Side-chain swaps in a minibinder against an Actinomycetes phage-related protein

Target sequence: MPRERRQKDSEASDASPQVRQERKWIWYHPEQDGKPAKKEFNSLPAAGKGRLLAVVKRYLEGASRRHDIDHLGSGMYEARTQVGNDHYRVLFFHWGPDCVALTAFYKNQRKTPKVEKERAESRRTQWEGQYGKHP

Starting binder sequence: MSEALRRAVEERLTPEQQERFYRAWEAFLAIERRLDSDDDDDDSDYDDDDDDDDDDSDSDDAAYPAEIFDYITNLPDEDHDEIFNLLLRA

The predicted pose of the binder on its target:
């Protein structure tokens, strides 16, 4: 069964035909200057950043591994990795062929995932209000 | 490594930085190839809860080289974005 390295989780692609076109990773940017999701990502320790890059790269290649990607519902996706006991996450959604990264964070016992999910939903709403639900 | 990535790196990094960046990227790719050949065909009953905290940290203990980011984080915003996307496609 080696043809089954999970790269063909076709639902992970959401029936998008983007395999034929270059898909982009876009950092959320509000109407004003700045890319807060990118700042959040760049504030992570380098090991977490490197592992998250690998997870995202595998996802875009259709080669996600177990636990790489979680589907949070309503089109919200979570790239996941950990370094020891430290969990790192990026929440993103699909905007046409592209992925828009909405938040990046370190998960620890003091922060609640609800707050980060609410922030991502708020940023997605702002993105869609500014740029449309489709590119 | 794609020609677009090579050009972007050469236009923005010093030769010393380029050498360290390429070495780090090469190490990154070698880790990815090793993980790919290890195949995780291990049963994939993959219907795991996504709420669990850390139930098996053994799936990916490779230490990806951090230097990839050390050299691009200080670049202008547009250069960082461009190189980041080129890495994702390389």
């Amino acid at each position: 069964m080696p043809r089954e390295r999970r790269q063909k989780d076709s639902e992970a692609s959401d029936a998008s035909p983007q395999v034929r076109q270059e898909r982009k990773w876009i950092w959320y940017h509000p109407e004003q200057d700045g890319k807060p999701a990118k700042k959040e990502f760049n504030s992570l320790p380098a090991a977490g950043k490197g592992r998250l890059l690998a997870v995202v790269k595998r996802y875009l290649e259709g080669a996600s591994r177990r636990h790489d990607i979680d589907h949070l519902g309503s089109g919200m996706y979570e790239a996941r990795t950990q370094v020891g006991n430290d969990h790192y996450r990026v929440l993103f959604f699909h905007w046409g062929p592209d992925c828009v990264a909405l938040t990046a964070f370190y998960k620890n016992q003091r922060k609640t995932p609800k707050v980060e999910k609410e922030r991502a939903e708020s940023r997605r709403t702002q993105w869609e209000g500014q740029y449309g639900k489709h590119p | 490594m794609s020609e677009a990535l090579r050009r972007a790196v050469e236009e923005r990094l010093t030769p010393e930085q380029q050498e360290r960046f390429y070495r780090a990227w090469e190490a990154f790719l070698a880790i990815e190839r090793r993980l790919d050949s290890d195949d995780d065909d291990d049963d994939s009953d993959y219907d795991d809860d996504d709420d669990d905290d850390d139930d098996d940290s053994d799936s990916d203990d490779a230490a990806y080289p951090a230097e990839i980011f050390d050299y691009i984080t200080n670049l202008p915003d547009e250069d960082h974005d461009e190189i980041f996307n080129l890495l994702l496609r390389a």

The target was a phage-related protein from Actinomycetes, possibly a single domain of it. The site combined a hydrophobic patch (Trp25, Trp27, Phe41, Leu53) with basic residues such as Lys35, Lys38, Arg51, Arg58 and Arg65. The 90-residue binder met it with helices and a long acidic loop. All structures and outcomes here were computed, and none came from experiment. Each round applied one or more swaps to the incumbent, the best design up to that point.

Round 1 tried Y64H. On this prediction, the swap would make binding far weaker. The binder's Tyr64, in a loop, had lain against the target's Gly50, Arg51 and Ala54, and with histidine the binder could not be placed reliably. The smaller, more polar ring probably covered this stretch of helix less well.

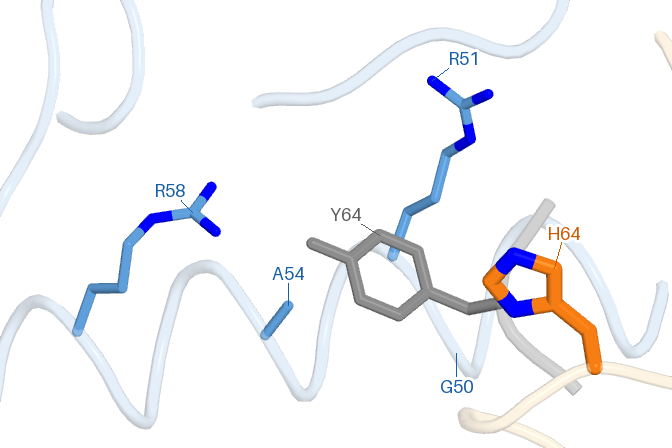
Y64H overlaid on the earlier pose near target Gly50, Arg51, Ala54 and Arg58, with the old side chain gray, the new one orange and target residues blue. Here and below, any dashes link polar atoms that lie close in one sampled model; the text follows the consensus of the predictions, so the two can differ.

Round 2 made the swap D77L, and predicted binding went down sharply. Asp77, on the binder's fourth helix, had formed a salt bridge and a backbone hydrogen bond with the target's Lys38. Leucine kept the hydrogen bond and rested against the lysine, but could not pair with its charge. The binder shifted, and its Trp25 left the target's Lys57. Nonpolar contact seemed a poor substitute for the salt bridge.

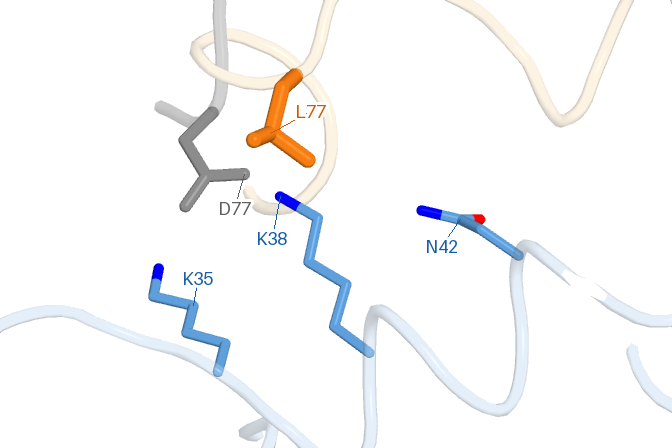
D77L with target Lys35, Lys38 and Asn42.

Round 3 tested L87K. The bottom line was much poorer predicted binding. Leu87, on the binder's fourth helix, had only grazed the target's Leu53 and Lys57, yet the variant had no dependable pose. Such light contact did not explain the loss, though a positive charge between a leucine and another lysine may have been costly.

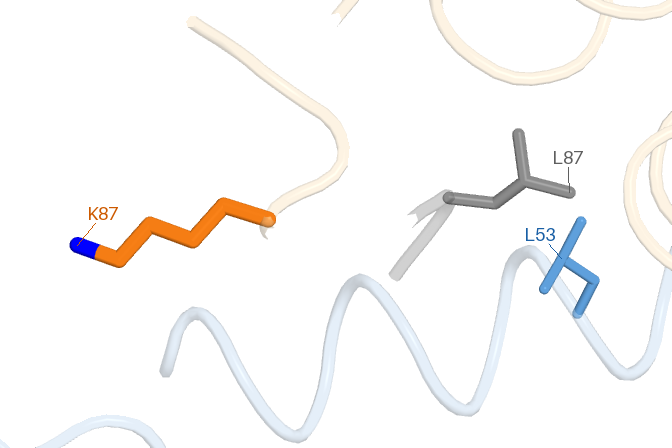
L87K overlaid on the earlier pose beside target Leu53.

Round 4 combined D77E, F84R and R89E on the fourth helix. On this prediction, they would make binding far weaker, and no trustworthy pose emerged. The binder's Asp77 had paired with target Lys38, its Phe84 had nestled among target Trp25, Trp27, Phe41 and Leu53, and its Arg89 had brushed target Glu22 and Arg23. Putting arginine into the hydrophobic patch was the likeliest cause, but was never tested alone.

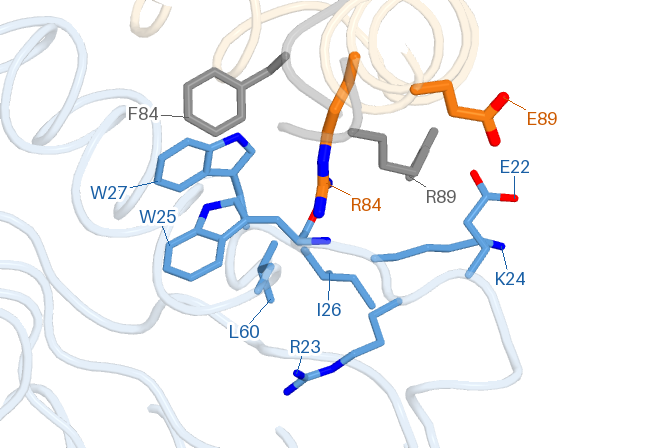
F84R and R89E overlaid on the earlier pose, with target residues including Glu22, Arg23, Trp25 and Trp27.

Round 5 tried H80Y, and predicted binding went up. His80, on the binder's fourth helix, had leaned on the target's Lys38. Tyrosine kept that contact and also reached the target's Asn42, packing against it and forming a hydrogen bond. The longer, hydroxyl-tipped ring apparently outweighed what a shift in pose cost, including the salt bridge from binder Asp36 to target Arg65. This variant became the incumbent.

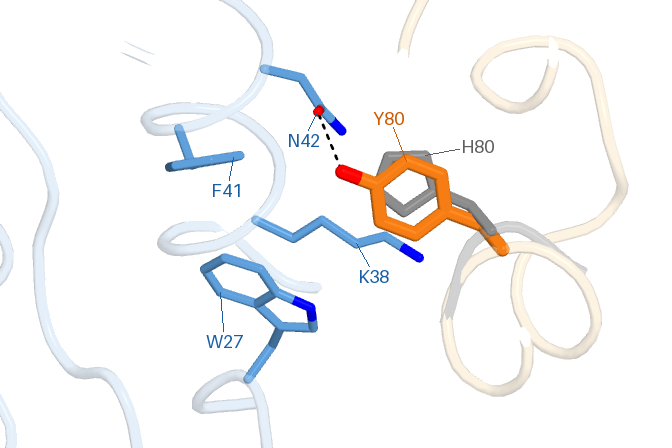
H80Y with target Trp27, Lys38, Phe41 and Asn42.

Round 6 brought D45E, L87M and A90S. The bottom line was improved predicted binding. Binder loop position 45 made no lasting contact before or after, and positions 87 and 90 still only skimmed the target's Lys57. Elsewhere, the binder's Trp25 gained packing against target Leu53. The swapped residues' own contacts did not explain the gain, and none could be credited separately. All three joined Tyr80 in the new incumbent.

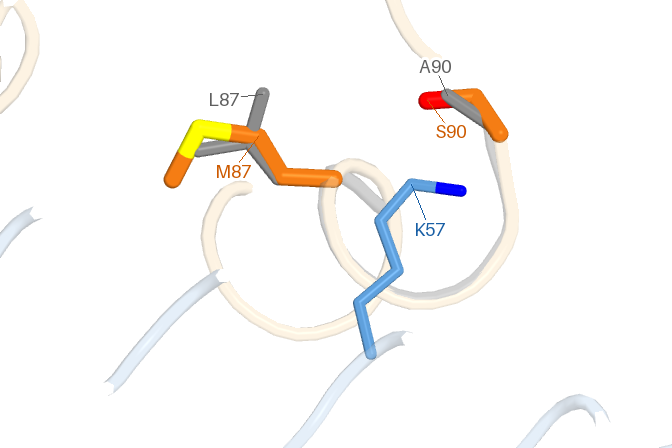
A90S and L87M beside target Lys57.

Round 7 tested P65L. On this prediction, it would make binding weaker. The binder's Pro65, in a loop, had no regular contact, whereas leucine reached the target's Gly50. However, the pose moved, the neighboring Tyr64 lost target Gly50 and Arg51, and binder Trp25 lost target Leu53. New salt bridges elsewhere did not compensate. Proline's rigidity may have held Tyr64 in place.

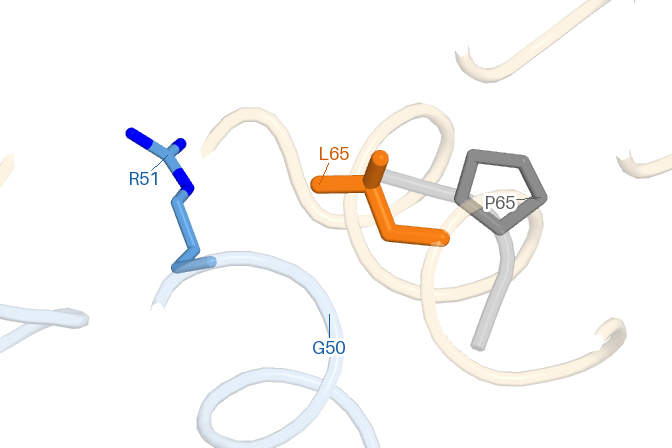
P65L with target Gly50 and Arg51.

Round 8 combined F28Y, D43M and T73A, and predicted binding went down. Phe28, on the binder's second helix, had rested on the target's Leu53 and Ala54. Tyrosine packed against target Gly50 and Leu53 and hydrogen-bonded to the backbone of Gly50 and Ala54. The pose shifted, pulling binder Trp25 off target Lys57 and binder Tyr64 off target Ala54. In the binder's loops, position 43 still grazed target Arg66, while position 73 lost its faint touch on target Asn42. This round alone could not apportion the loss.

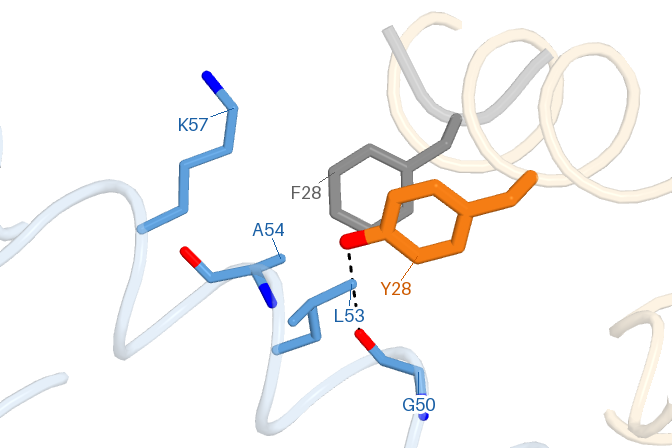
F28Y with target Gly50, Leu53, Ala54 and Lys57.

Round 9 tried S59K. The bottom line was essentially unaffected predicted binding. The binder's loop residue Ser59 had scarcely met the target's Arg51 and Gln82, and lysine made no persistent contact. Binder Arg89 also lost a hydrogen bond to the backbone of target Arg23, apparently at little cost. The incumbent stayed.

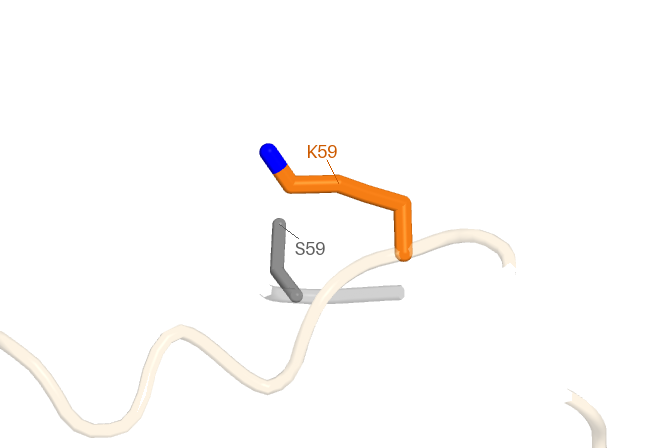
S59K with the old binder overlaid on the new pose and no target residue near enough to draw.

Round 10 made the swaps W25M, D60E and Y80V. On this prediction, they would make binding far weaker, and the complex could not be modelled with confidence. All three altered working contacts: binder Trp25, on the second helix, with target Leu53 and Lys57, loop residue Asp60 with target Arg51, and Tyr80 with target Lys38 and Asn42. Losing two large aromatic rings probably mattered, although the effects could not be separated.

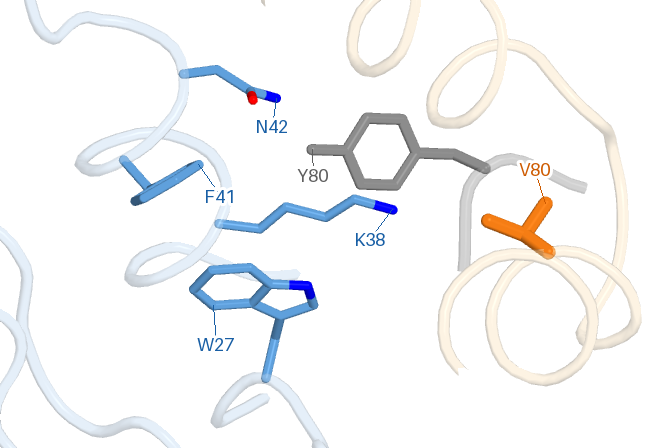
Y80V with target Trp27, Lys38, Phe41 and Asn42.

Round 11 tested F28Y alone, and predicted binding went down. The binder's Tyr28 kept phenylalanine's contacts with target Leu53 and Ala54, added Gly50, and hydrogen-bonded to the Ala54 backbone. But the pose moved, and binder Trp25, Glu32 and Tyr64 lost target Lys57, Arg58 and Ala54, respectively. Accommodating the hydroxyl seemed to displace the binder, so the extra hydrogen bond came at a net cost. This swap could have accounted for round 8 as well.

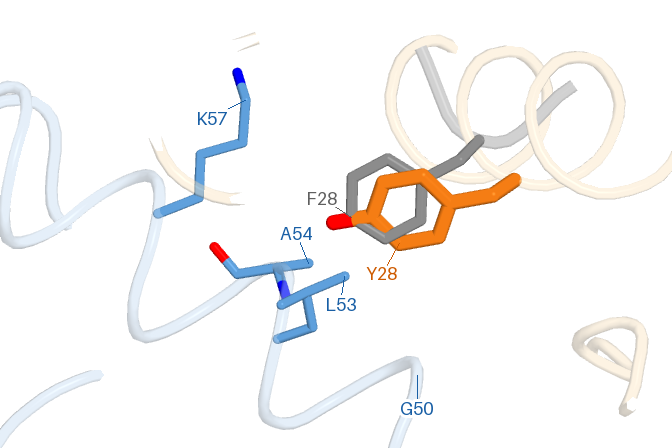
F28Y as a single swap, with target Gly50, Leu53, Ala54 and Lys57.

Round 12 combined D47A, D49S and D53M. The bottom line was about the same predicted binding. None of these binder loop positions held a stable contact in the incumbent or the variant. Even against so basic a site, acids without a partner appeared to contribute little. The swaps were not kept.

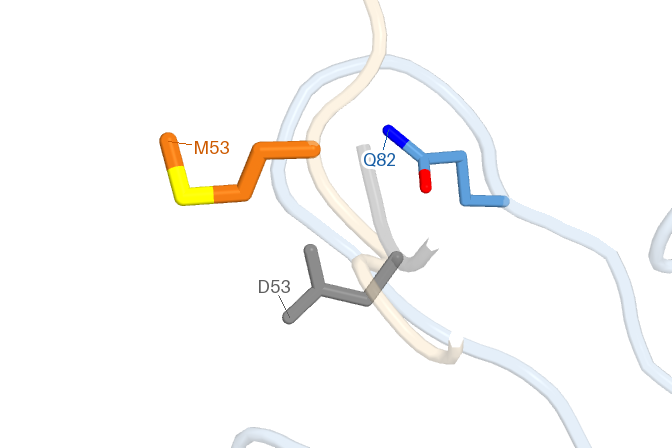
D53M near target Gln82, with the old binder overlaid on the new pose.

Round 13 tried F28L, D54E and Y80K. On this prediction, they would make binding far weaker, with no reliable placement of the binder. Its Asp54, in the loop, had only brushed target His67, so the other swaps were the likelier causes. Leucine offered less surface than Phe28 to target Leu53 and Ala54, while lysine replaced the Tyr80 ring with a positive charge beside target Lys38.

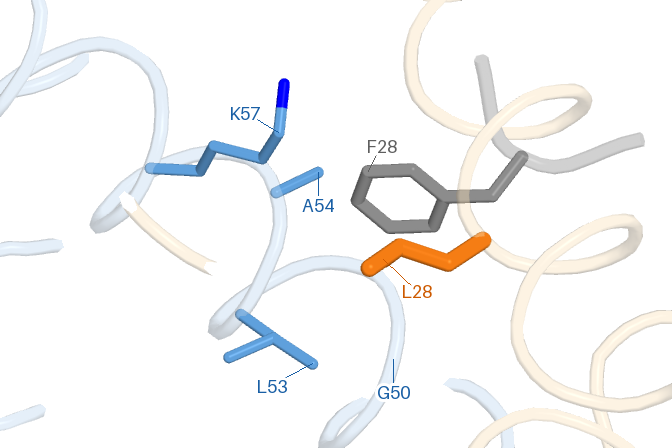
F28L with target Gly50, Leu53, Ala54 and Lys57.

Round 14 brought D39Y, F69E and Y80Q, and predicted binding went down. The binder's loop residue Asp39 had formed a salt bridge with target Arg65, which tyrosine hardly reached. Phe69, on the third helix, had packed against target Phe41, Lys49 and Leu53, whereas glutamate offered only a salt bridge to Lys49. Gln80 packed against and hydrogen-bonded to target Lys38 but missed Asn42. The pose shifted, and the new polar contacts apparently did not repay the combined losses.

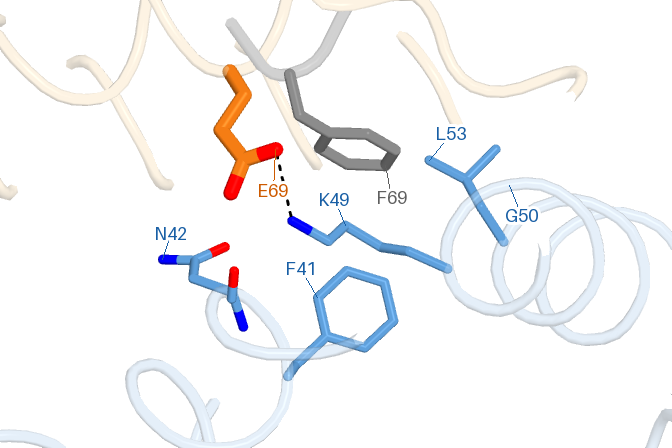
F69E with target residues including Phe41, Lys49 and Leu53.

Round 15 tested F28L, D47S and F69M. The bottom line was poorer predicted binding. The binder's Leu28 only skimmed target Gly50 and Leu53, while Met69 kept target Phe41 and Lys49 but lost Leu53. Position 47 remained out of contact. Binder Trp25 also left target Leu53, so thinner cover over that leucine was a plausible cause, despite a new salt bridge from binder Asp70 to target Lys49.

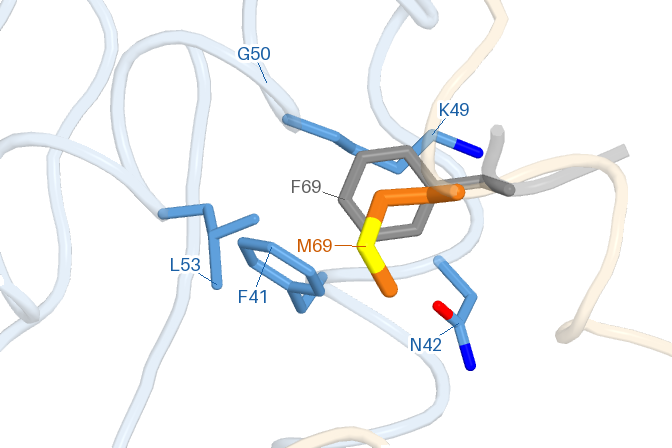
F69M with target residues including Phe41, Lys49 and Leu53.

Round 16 combined D56A, D61W and D81N. On this prediction, they would make binding weaker. In the binder's loop, position 56 lost a marginal contact with target Gln82, and Trp61 packed against target Arg51, which aspartate had only grazed. On the fourth helix, Asn81 gave up Asp81's salt bridges to target Lys35 and Lys38, leaving a faint touch on target Trp27. Neutralizing that acid was the likeliest cause, even though binder Asp77 picked up Lys35.

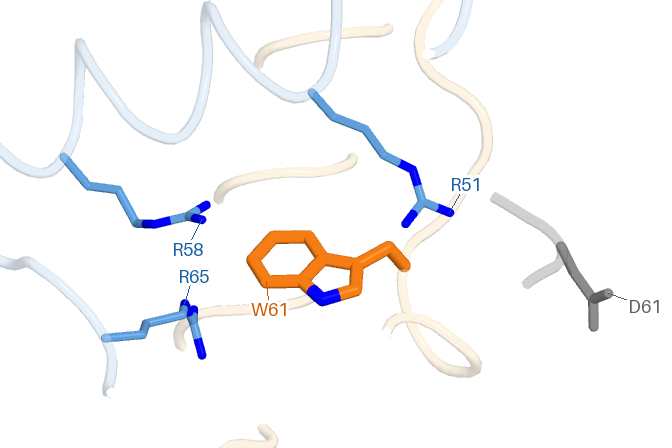
D61W near target Arg51, Arg58 and Arg65, with the old binder overlaid on the new pose.

Round 17 tried Y46R, and predicted binding stayed put. Neither tyrosine nor arginine at this binder loop position engaged the target steadily, which probably explained why so different a side chain was tolerated. The incumbent was retained.

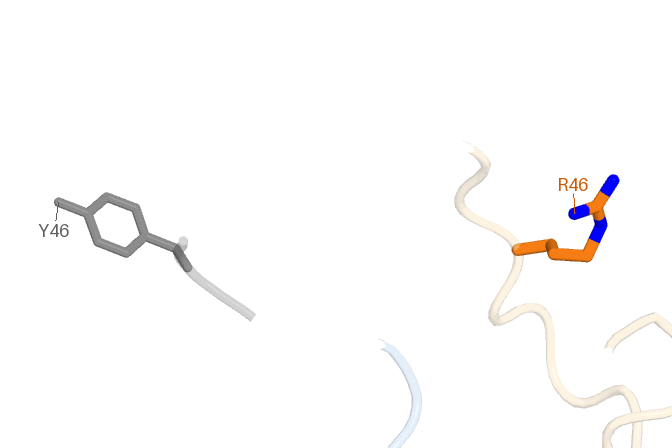
Y46R with the old binder overlaid on the new pose and no target residue near enough to draw.

Round 18 tested N74R. The bottom line was little change in predicted binding. This binder loop position had no lasting target contact with either residue, so the added charge presumably lay too far away to matter. The swap was not carried forward.

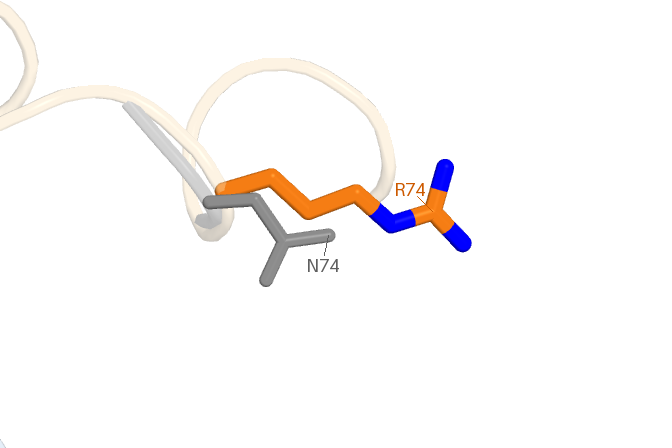
N74R, with no target residue near enough to draw.

Round 19 made the swaps F28Y, D41R and F84Y. On this prediction, they would make binding far weaker. The binder's Tyr28 again bonded to the target backbone as the pose shifted, and binder Trp25 and Tyr64 again lost target Lys57 and Ala54. Arg41, at a previously unengaged binder loop position, brushed target Arg65. Tyr84 kept phenylalanine's contacts with target Trp25, Trp27, Phe41 and Leu53. The drop exceeded that of F28Y alone, suggesting a further cost from adjacent arginines, a hydroxyl in the hydrophobic patch, or both.

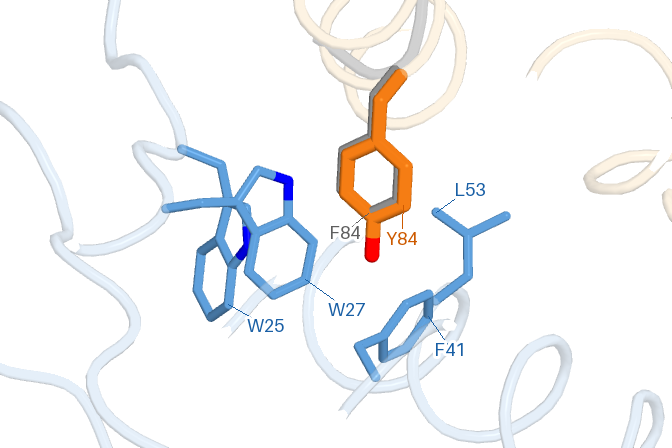
F84Y with target Trp25, Trp27, Phe41 and Leu53.

The best design overall was the incumbent from round 6, carrying D45E, H80Y, L87M and A90S. Its interface was modelled with confidence, and its predicted binding was far better than the starting binder's.

Final binder sequence: MSEALRRAVEERLTPEQQERFYRAWEAFLAIERRLDSDDDDDDSEYDDDDDDDDDDSDSDDAAYPAEIFDYITNLPDEDYDEIFNLMLRS

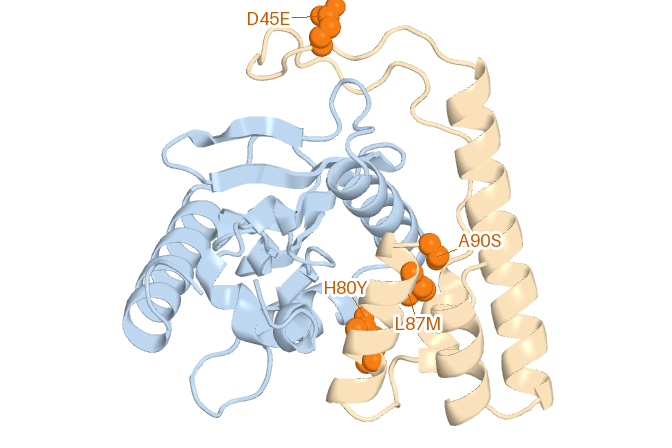
The whole final complex, with the target pale blue, the binder pale orange and side chains that differ from the start shown as orange spheres.

The predictions favored large nonpolar side chains around the target's Leu53 and the aromatic residues nearby, supplied by binder Trp25, Phe28, Phe69, Phe84 and Leu88. Of these, only position 28 was tested alone, and phenylalanine beat tyrosine there. They also favored tyrosine at binder position 64, over target Gly50, Arg51 and Ala54, with proline next to it, and tyrosine at 80, spanning target Lys38 and Asn42.

Around that core, the predictions favored acids with definite partners. The clearest case was binder Asp77 with target Lys38, and the evidence for Asp81 with target Lys35 and Lys38 was less direct. Binder Glu32, Asp39 and Asp60 paired with target Arg58, Arg65 and Arg51, respectively, but were not tested singly. Binder loop positions 46, 47, 49, 53, 59 and 74 tolerated the swaps tried without any predicted gain.

The changes to avoid, on these predictions, were shrinking or charging the aromatic core, putting lysine at binder position 87, removing paired acids, and adding a contact that pulled binder Trp25 or Tyr64 away from the target helix.